# Mutating a minibinder against the 3-isopropylmalate dehydratase small subunit

The target was the small subunit of 3-isopropylmalate/(R)-2-methylmalate dehydratase from Bacillota.

Target sequence: MEFKGKVYKYGKNVDTDVIIPARCLTTKVESELAKHCMEDIDSEFASTVEDGDIIMGDTNFGCGSSREQAVIAIRGSKVRLVAAKSFARIFYRNCVNNGICPLEIGDDLYDRINHKDVVSFNITTGKCRNHTTGEDLAFEPMTGRVLELLQDGGIIESVRKEMAEKA

Starting binder sequence: DKEMEKLVKEFEKFLKEFEKVLGFELSKLRIFGEIETEDAEEIKKEYEEEKDEEKKEELVKEYRDLLKTFKEQFKKIVEVVQ

Predicted starting complex, target first:
């Protein structure tokens, strides 16, 4: 399962208010939330993000209040993978449930990828390539139950597929 | 302490409702329930080991948020199953 796009690189403690400001929470419409995704720390994100681009953070990505709208905003931006050194537990779970891959990365990988580098991640092999620098990097591959849910596009889609197979 | 105990009992009651839906032999739904239960047990264990009252309050909020999210996903799942 491979992801490829431009990396939007951020630092530590990117909380849910940073991902989607509280003033935007008057809607749950995916396309409307996407217009304001990351806008308080990166005014160019919403206008420049392309289908398949990647968000990257340092430690504790998705901290703060639990709000599904943060993950919905990320999904509405057509981002499918968030890579970070660590995630807040509830944000990580919200990602998986909504079919957004929350990939844990190490210090070395974080340090060798720059903002707007074009990068690919294969989460089943643990291979990462920085296409901008030509570097090949590695991370711990994703396996097991979480991978199964992500391959289906989240819990709702997983249930739909399984019901369709048994019908 | 009392609030965490209340949340744990509420989680256990809700898990029984969730398990009724598992009667469709849906393996992905079982995986989801196992993951949610493991997360809840992990938070409870951290709470029991934590001595700092401020951090204990954060763990209570986290448990409450986990339960809320689990209930919201359950409603969506029931709509698909029916």
């Amino acid at each position: 399962m491979e992801f490829k796009g431009k990396v939007y690189k951020y630092g530590k403690n990117v909380d849910t208010d940073v991902i989607i400001p509280a003033r935007c929470l008057t809607t749950k419409v995916e396309s409307e939330l996407a217009k304001h995704c990351m806008e308080d720390i990166d005014s160019e994100f919403a206008s420049t993000v392309e289908d398949g681009d990647i968000i990257m953070g340092d430690t504790n990505f998705g901290c703060g209040s639990s709000r599904e709208q943060a993950v919905i905003a990320i999904r509405g931006s057509k981002v499918r993978l968030v890579a970070a050194k660590s995630f807040a537990r509830i944000f990580y779970r919200n990602c998986v449930n909504n079919g957004i891959c929350p990939l844990e990365i190490g210090d070395d990988l974080y340090d060798r990828i720059n903002h707007k580098d074009v990068v690919s991640f294969n989460i089943t092999t643990g291979k990462c390539r920085n296409h901008t620098t030509g570097e090949d990097l590695a991370f711990e591959p994703m396996t097991g139950r979480v991978l199964e849910l992500l391959q289906d596009g989240g819990i709702i889609e997983s249930v739909r597929k399984e019901m369709a197979e048994k019908a | 302490d009392k609030e965490m105990e209340k949340l744990v009992k509420e989680f256990e009651k809700f898990l029984k409702e969730f398990e009724k839906v598992l009667g469709f032999e849906l393996s992905k739904l079982r995986i989801f329930g196992e993951i949610e239960t493991e997360d809840a047990e992990e938070i409870k264990k951290e709470y029991e080991e934590e001595k700092d009252e401020e951090k204990k309050e954060e763990l209570v909020k986290e448990y409450r948020d986990l339960l809320k999210t689990f209930k919201e996903q359950f409603k969506k799942i029931v709509e698909v199953v029916q």

All structures and outcomes here were computed predictions, and none was measured in a laboratory.

## E38D

E38, on binder helix 2, formed a salt bridge with target R145. Shortening it to aspartate left computed binding essentially unchanged, and the starting sequence remained the working design. D38 still paired with the arginine, suggesting that this site tolerated a shorter acid.

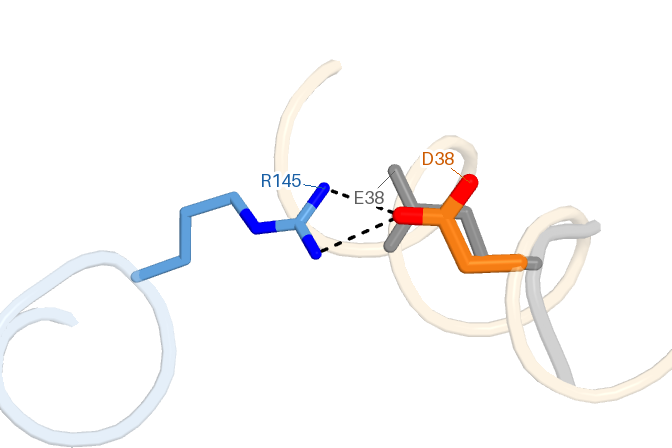
Binder mutation E38D beside target R145, with the old side chain in gray, the new one in orange and the target residue in blue. Each close-up shows one of several predicted models, with close polar atoms joined by dashes; only those that persist from model to model count as bonds in the text.

## E38R, E42P, E62D and Q73N

On binder helix 2, E38 paired with target R145 and E42 with target R89. On helix 3, E62 contacted target R89 and I90, while Q73 lay against target N97. With all four mutated, computed binding fell steeply.

R38 turned to target Y92, P42 had no lasting contact, and D62 and N73 only grazed their partners. Lost salt bridges and a proline within a helix were plausible causes, but their effects could not be separated.

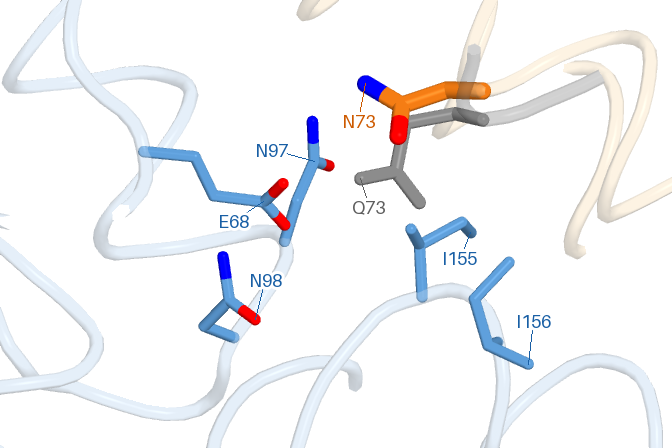
Binder mutation Q73N with target E68, N97, N98, I155 and I156.

## F24V, F32V, L66F and K76R

Binder loop residue F24 brushed target K166, and F32 on helix 2 rested against target N97 and I155. On helix 3, L66 touched target I90, while K76 paired with target E68 and lay along I156. Computed binding went down in this variant.

V24 made no stable contact, V32 kept only target I155, and R76 kept only target E68, while F66 stayed on target I90. Reduced packing may have outweighed gains elsewhere, including a hydrogen bond from binder E36 to target N97.

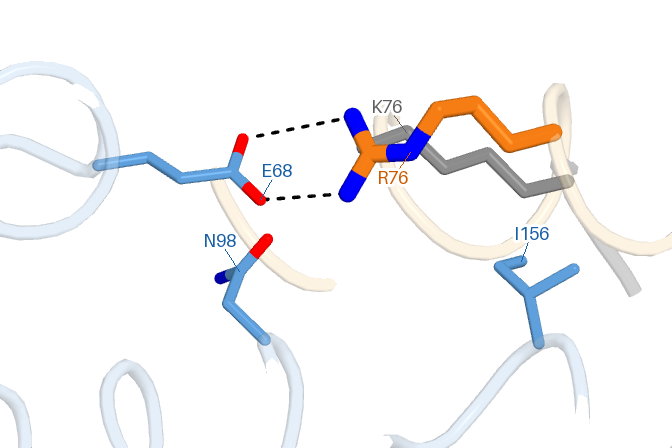
Binder mutation K76R with target E68, N98 and I156.

## K28P

Near the start of binder helix 2, K28 formed a salt bridge with target D152, touched target S158 and hydrogen-bonded through its backbone to target E162. Proline here lowered computed binding.

P28 sat against target S158, V159 and E162, but the salt bridge and hydrogen bond were gone. Proline's lack of both a charge and a backbone NH probably accounted for the decline.

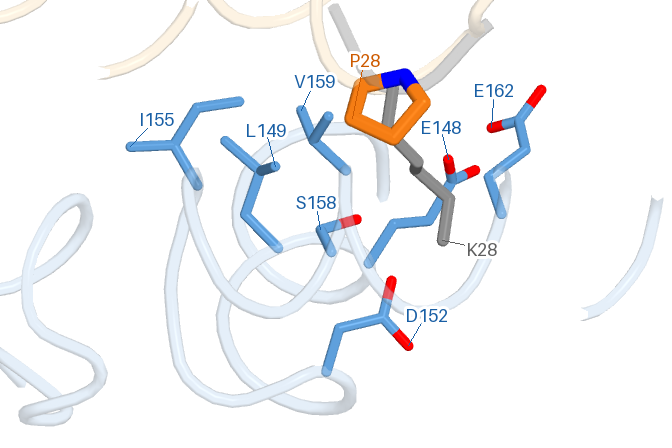
Binder mutation K28P among target residues including D152, S158, V159 and E162.

## F24Y, E25K, E38M and E46F

In the binder loop, F24 grazed target K166, to which the E25 backbone made a hydrogen bond. On helix 2, E38 and E46 paired with target R145 and R89, respectively. Together, the mutations brought computed binding down.

K25 preserved the backbone bond, but Y24 and M38 had no stable partners and F46 scarcely reached target R89. Binder E34 also lost its bridge to target R145. Weaker charge pairing with the arginines was a likely contributor.

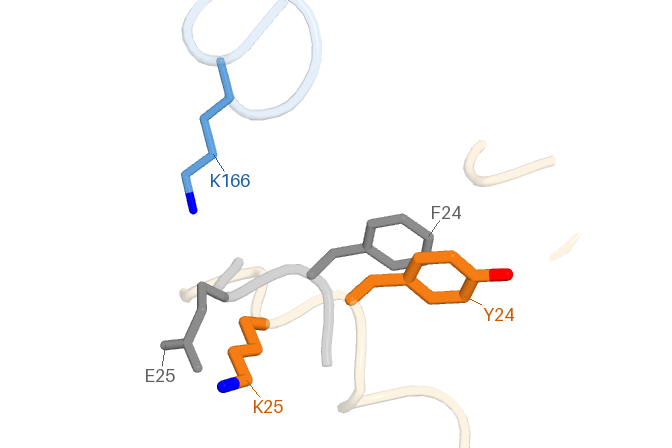
Binder mutations E25K and F24Y near target K166.

## F32L

This variant changed only binder F32, whose ring lay against target N97 and I155. Computed binding dropped. Leucine retained target I155 but missed N97, as valine had, suggesting that smaller aliphatic side chains covered this surface less well than the ring.

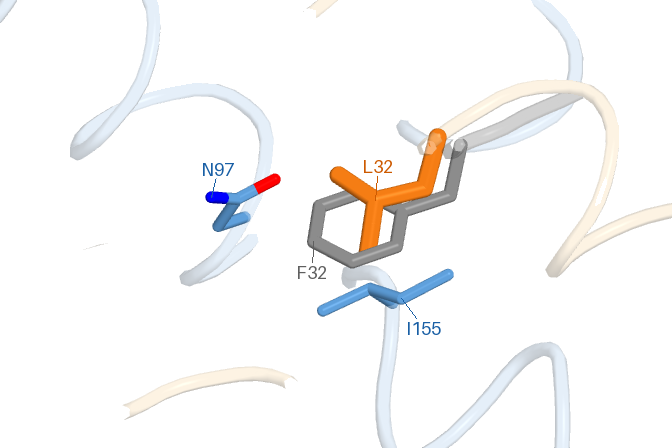
Binder mutation F32L with target N97 and I155.

## E38Q

Glutamine replaced binder E38, the partner of target R145, removing the charge while keeping nearly the same shape. The result was a decrease in computed binding.

Q38 held the arginine through a hydrogen bond instead of a salt bridge, and binder E42 lost its bridge to target R89. Since aspartate had been tolerated, charge appeared to matter more than length at position 38.

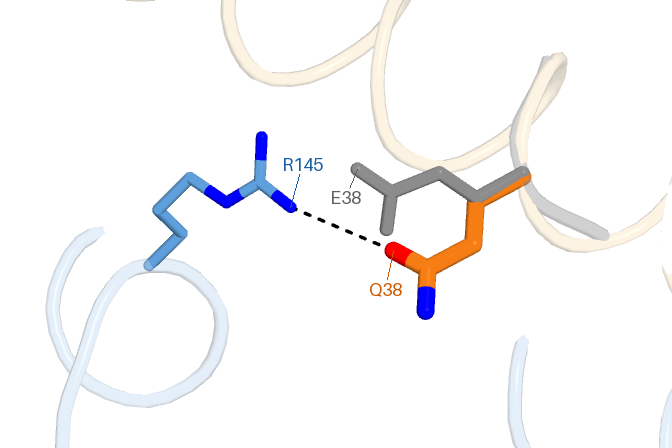
Binder mutation E38Q beside target R145.

## F24V

Binder F24, in only glancing contact with target K166, was now mutated to valine alone. Computed binding declined.

V24 made no lasting contact, and its neighbors lost interactions too: binder E25 with target K166, and binder L26 and the S27 backbone with target E162. The phenylalanine may therefore have helped to position the loop despite hardly meeting the target itself.

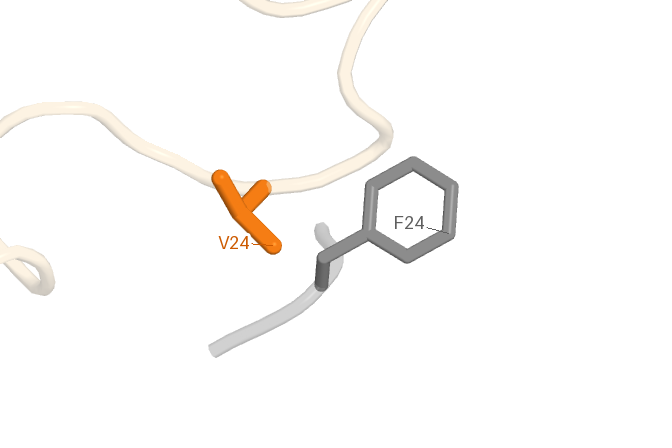
Binder mutation F24V, with the old binder laid onto the new pose and no target residue near enough to draw.

## K28W, E34Y, D65F and T69H

On binder helix 2, K28 and E34 paired with target D152 and R145, respectively. On helix 3, D65 touched target S66, while T69 skimmed target S66, I90 and N94. Placing rings at all four positions sent computed binding sharply down.

The complex could not be modelled reliably, so no new contacts could be assigned. Lost charge pairs and added bulk were both possible causes.

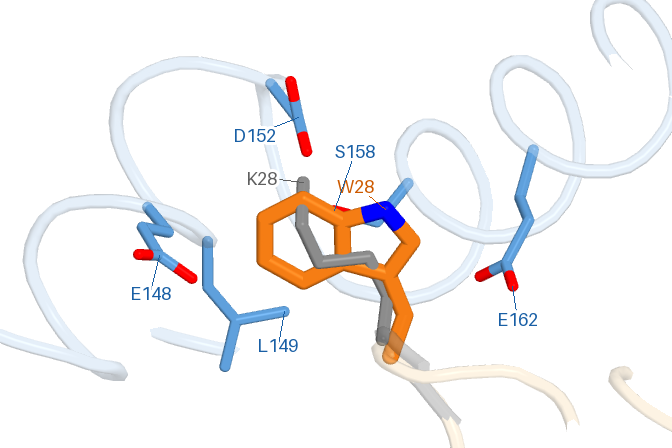
Binder mutation K28W with target E148, L149, D152, S158 and E162.

## L26I, E46D, L59V and Q73F

Binder loop residue L26 lay against target E162 and M163, and E46 paired with target R89. On helix 3, L59 had no regular partner and Q73 touched target N97. Computed binding stayed about level, and the mutations were not retained.

I26 lost target M163, D46 kept the salt bridge, V59 remained out of contact, and F73 spread across target E68, N97 and I155. Gains and losses may have cancelled, or each may have mattered little.

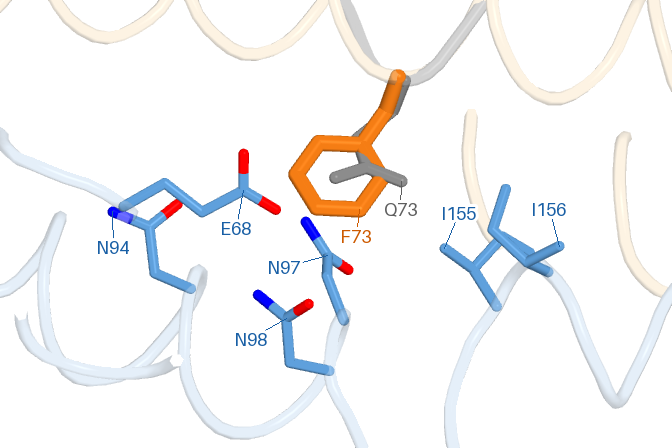
Binder mutation Q73F among target residues including E68, N97 and I155.

## I35L

I35, on binder helix 2, rested against target R93 and R145. Exchanging it for its isomer leucine raised computed binding greatly, and this variant became the working design.

L35 touched the same arginines, so its own partners did not explain the gain. Nearby, however, binder K28 reached target L149, and binder E36 met target R93 and hydrogen-bonded to target N97. Leucine, which branches farther from the backbone and favors helices, may have let helix 2 settle more snugly.

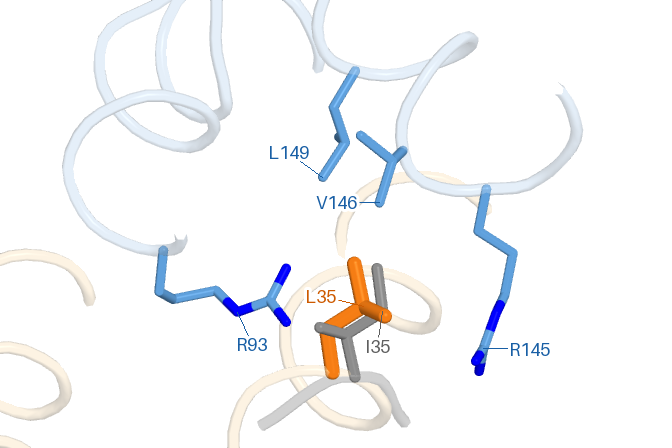
Binder mutation I35L with target R93, R145, V146 and L149.

## E34R, L59A, E62K and K76R

In the new working design, E34 paired with target R145, L59 grazed target R89, E62 paired with R89 and touched target I90, and K76 lay along target I156. A large fall in computed binding followed these mutations.

No dependable binding arrangement emerged. The charge reversals at binder positions 34 and 62 plausibly repelled the target arginines, though neither was tested alone.

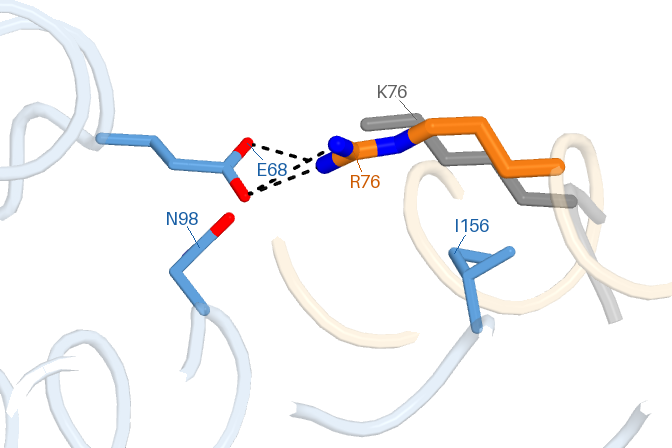
Binder mutation K76R near target E68, N98 and I156.

## L35Y

Tyrosine replaced binder L35 at its site against target R93 and R145. Computed binding plunged.

Y35 kept target R93 and added a backbone hydrogen bond to it, but lost target R145. Farther away, binder L26 and S27 let go of target E162. The larger side chain probably shifted the binder, consistent with a site sensitive enough to shape to distinguish leucine from isoleucine.

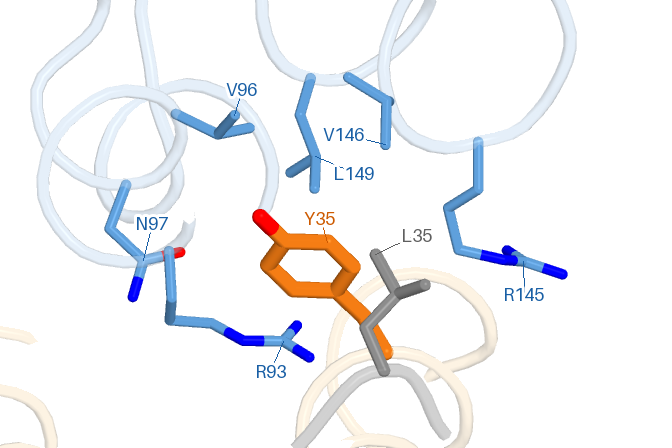
Binder mutation L35Y among target residues including R93, V96, R145 and L149.

## L29V, E34Y, E38I and E42K

Along binder helix 2, L29 lightly touched target I155, V159 and E162, while E34 and E38 paired with target R145 and E42 with target R89. This combination drove computed binding far down.

Y34 and I38 made no stable contacts, K42 only skimmed target R89, and V29 brushed target V159. Stripping acids from the face opposite the arginines was the likeliest explanation.

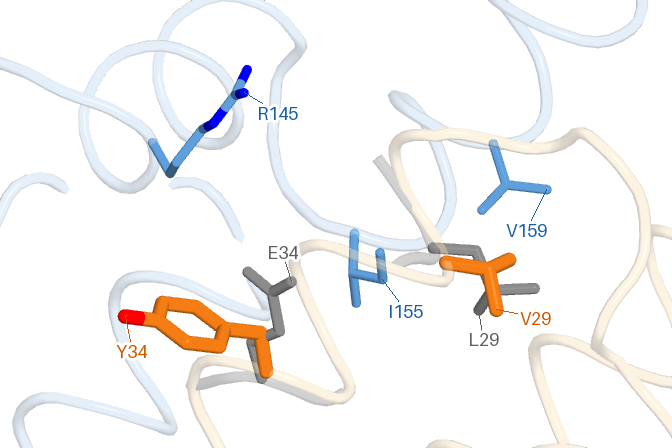
Binder mutations L29V and E34Y with target R145, I155 and V159.

## L26F, E34L, D39T and I77V

Binder L26 touched target E162 and M163, E34 paired with target R145, and D39 on helix 2 paired with target R93 while touching R89. On helix 3, I77 met target I155 and V159. Computed binding was lower for this variant.

F26 kept the same partners, but L34 and T39 could not form salt bridges, and V77 lost target I155. New contacts, including a bridge from binder E36 to target R93, apparently did not compensate.

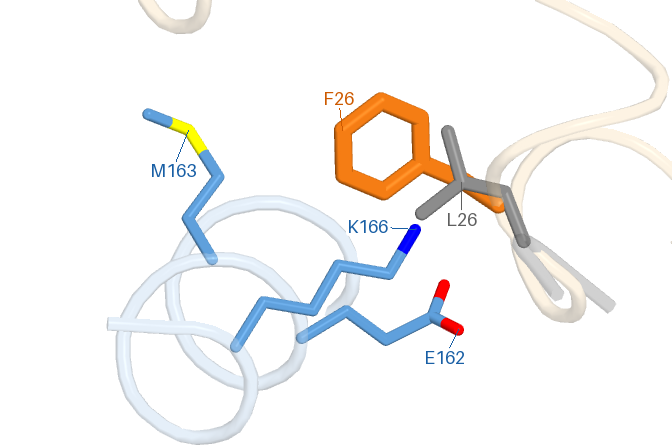
Binder mutation L26F with target E162, M163 and K166.

## E36M, E41D, T69M and Q73N

On binder helix 2, E36 touched target R93 and hydrogen-bonded to target N97, while E41 had no regular partner. On helix 3, T69 grazed target S66 and N94, and Q73 hydrogen-bonded to target E68. Computed binding went up, and all four mutations joined I35L in the working design.

M69 lay across target I90, R93 and N94. M36 kept only target R93, D41 stayed out of contact, and N73 made only faint contacts. The added packing of M69 may have outweighed the lost hydrogen bonds, but no variant isolated it.

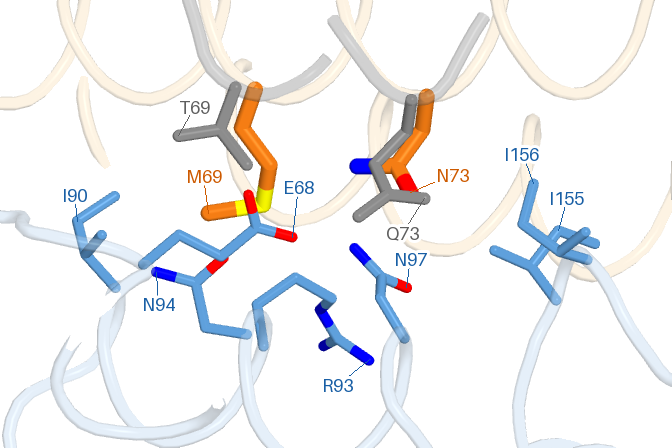
Binder mutations T69M and Q73N among target residues including E68, I90, R93, N94 and N97.

## M36E, E46Q, E62Q and V80M

Binder M36 rested on target R93, E46 and E62 paired with target R89, and V80, near the end of helix 3, touched target V159 and R160. Mutating them cut computed binding severely.

E36 kept its partner and M80 added target I156. However, Q46 only hydrogen-bonded to target R89, Q62 hardly reached it, and binder E42 lost its bridge as well. Neutralizing the acids around this arginine probably contributed to the fall.

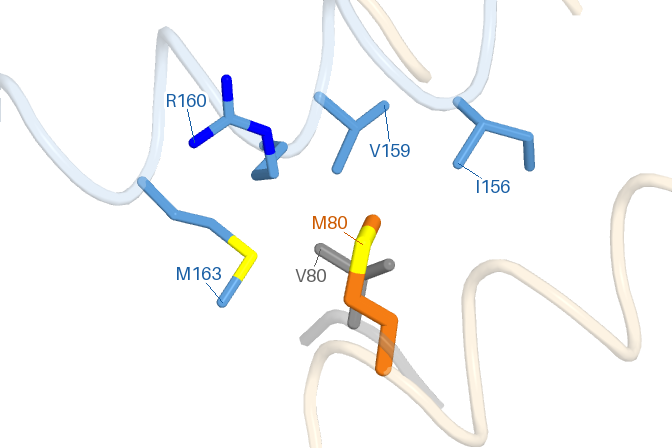
Binder mutation V80M with target I156, V159, R160 and M163.

## I77L

Leucine replaced I77 on binder helix 3, opposite target I155 and V159. Computed binding rose, and the mutation was kept.

L77 held those contacts and added target I156. Fuller coverage of this hydrophobic patch seemed to outweigh the contacts lost by binder K28, M69 and V80 with target L149, N94 and V159, respectively.

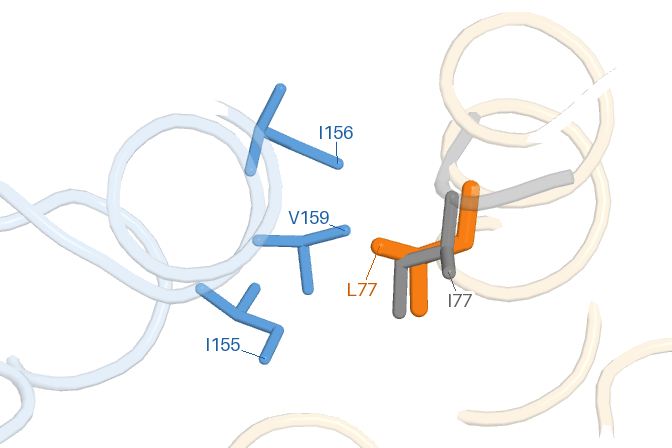
Binder mutation I77L with target I155, I156 and V159.

## The design with I35L, E36M, E41D, T69M, Q73N and I77L

The best design overall carried these six mutations. Its computed binding was far above that of the starting binder, and its interface was predicted with confidence.

Final binder sequence: DKEMEKLVKEFEKFLKEFEKVLGFELSKLRIFGELMTEDADEIKKEYEEEKDEEKKEELVKEYRDLLKMFKENFKKLVEVVQ

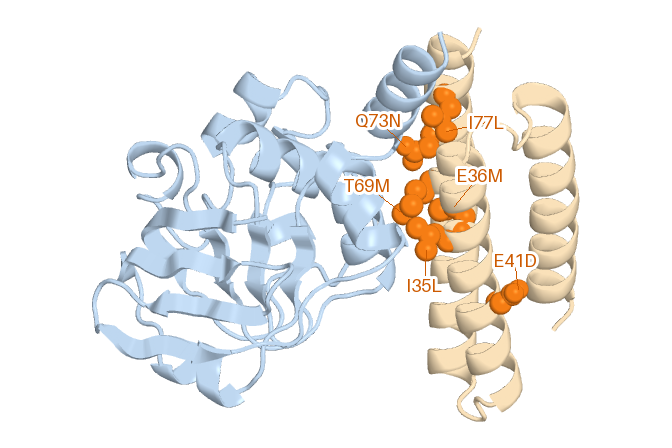
The whole final complex, with the target in pale blue, the binder in pale orange and side chains that differ from the start as orange spheres.

## What the predictions favored against this target

The predictions favored acids facing the target's arginines: binder E34 and E38 toward R145, D39 toward R93, and E42, E46 and E62 toward R89. Aspartate was tolerated at position 38 and, within a combination, at 46. Every variant that neutralized or reversed any of these charges lowered computed binding, although only position 38 was tested alone.

They also favored well-fitted nonpolar side chains. Leucine was preferred to isoleucine at binder position 35, against target R93, and at 77, against target I155, I156 and V159. Phenylalanine did best at binder position 32, beside target I155. Methionines at binder positions 36 and 69, near target R93, were supported only as part of a group.

At the edge of the interface, the favored designs kept binder K28 paired with target D152 and the preceding loop against target E162 and K166, apparently with support from binder F24. The binder mutations to avoid, by these predictions, included proline at 28, valine at 24, smaller side chains at 32, tyrosine at 35 and loss of the acids that bridged to the arginines.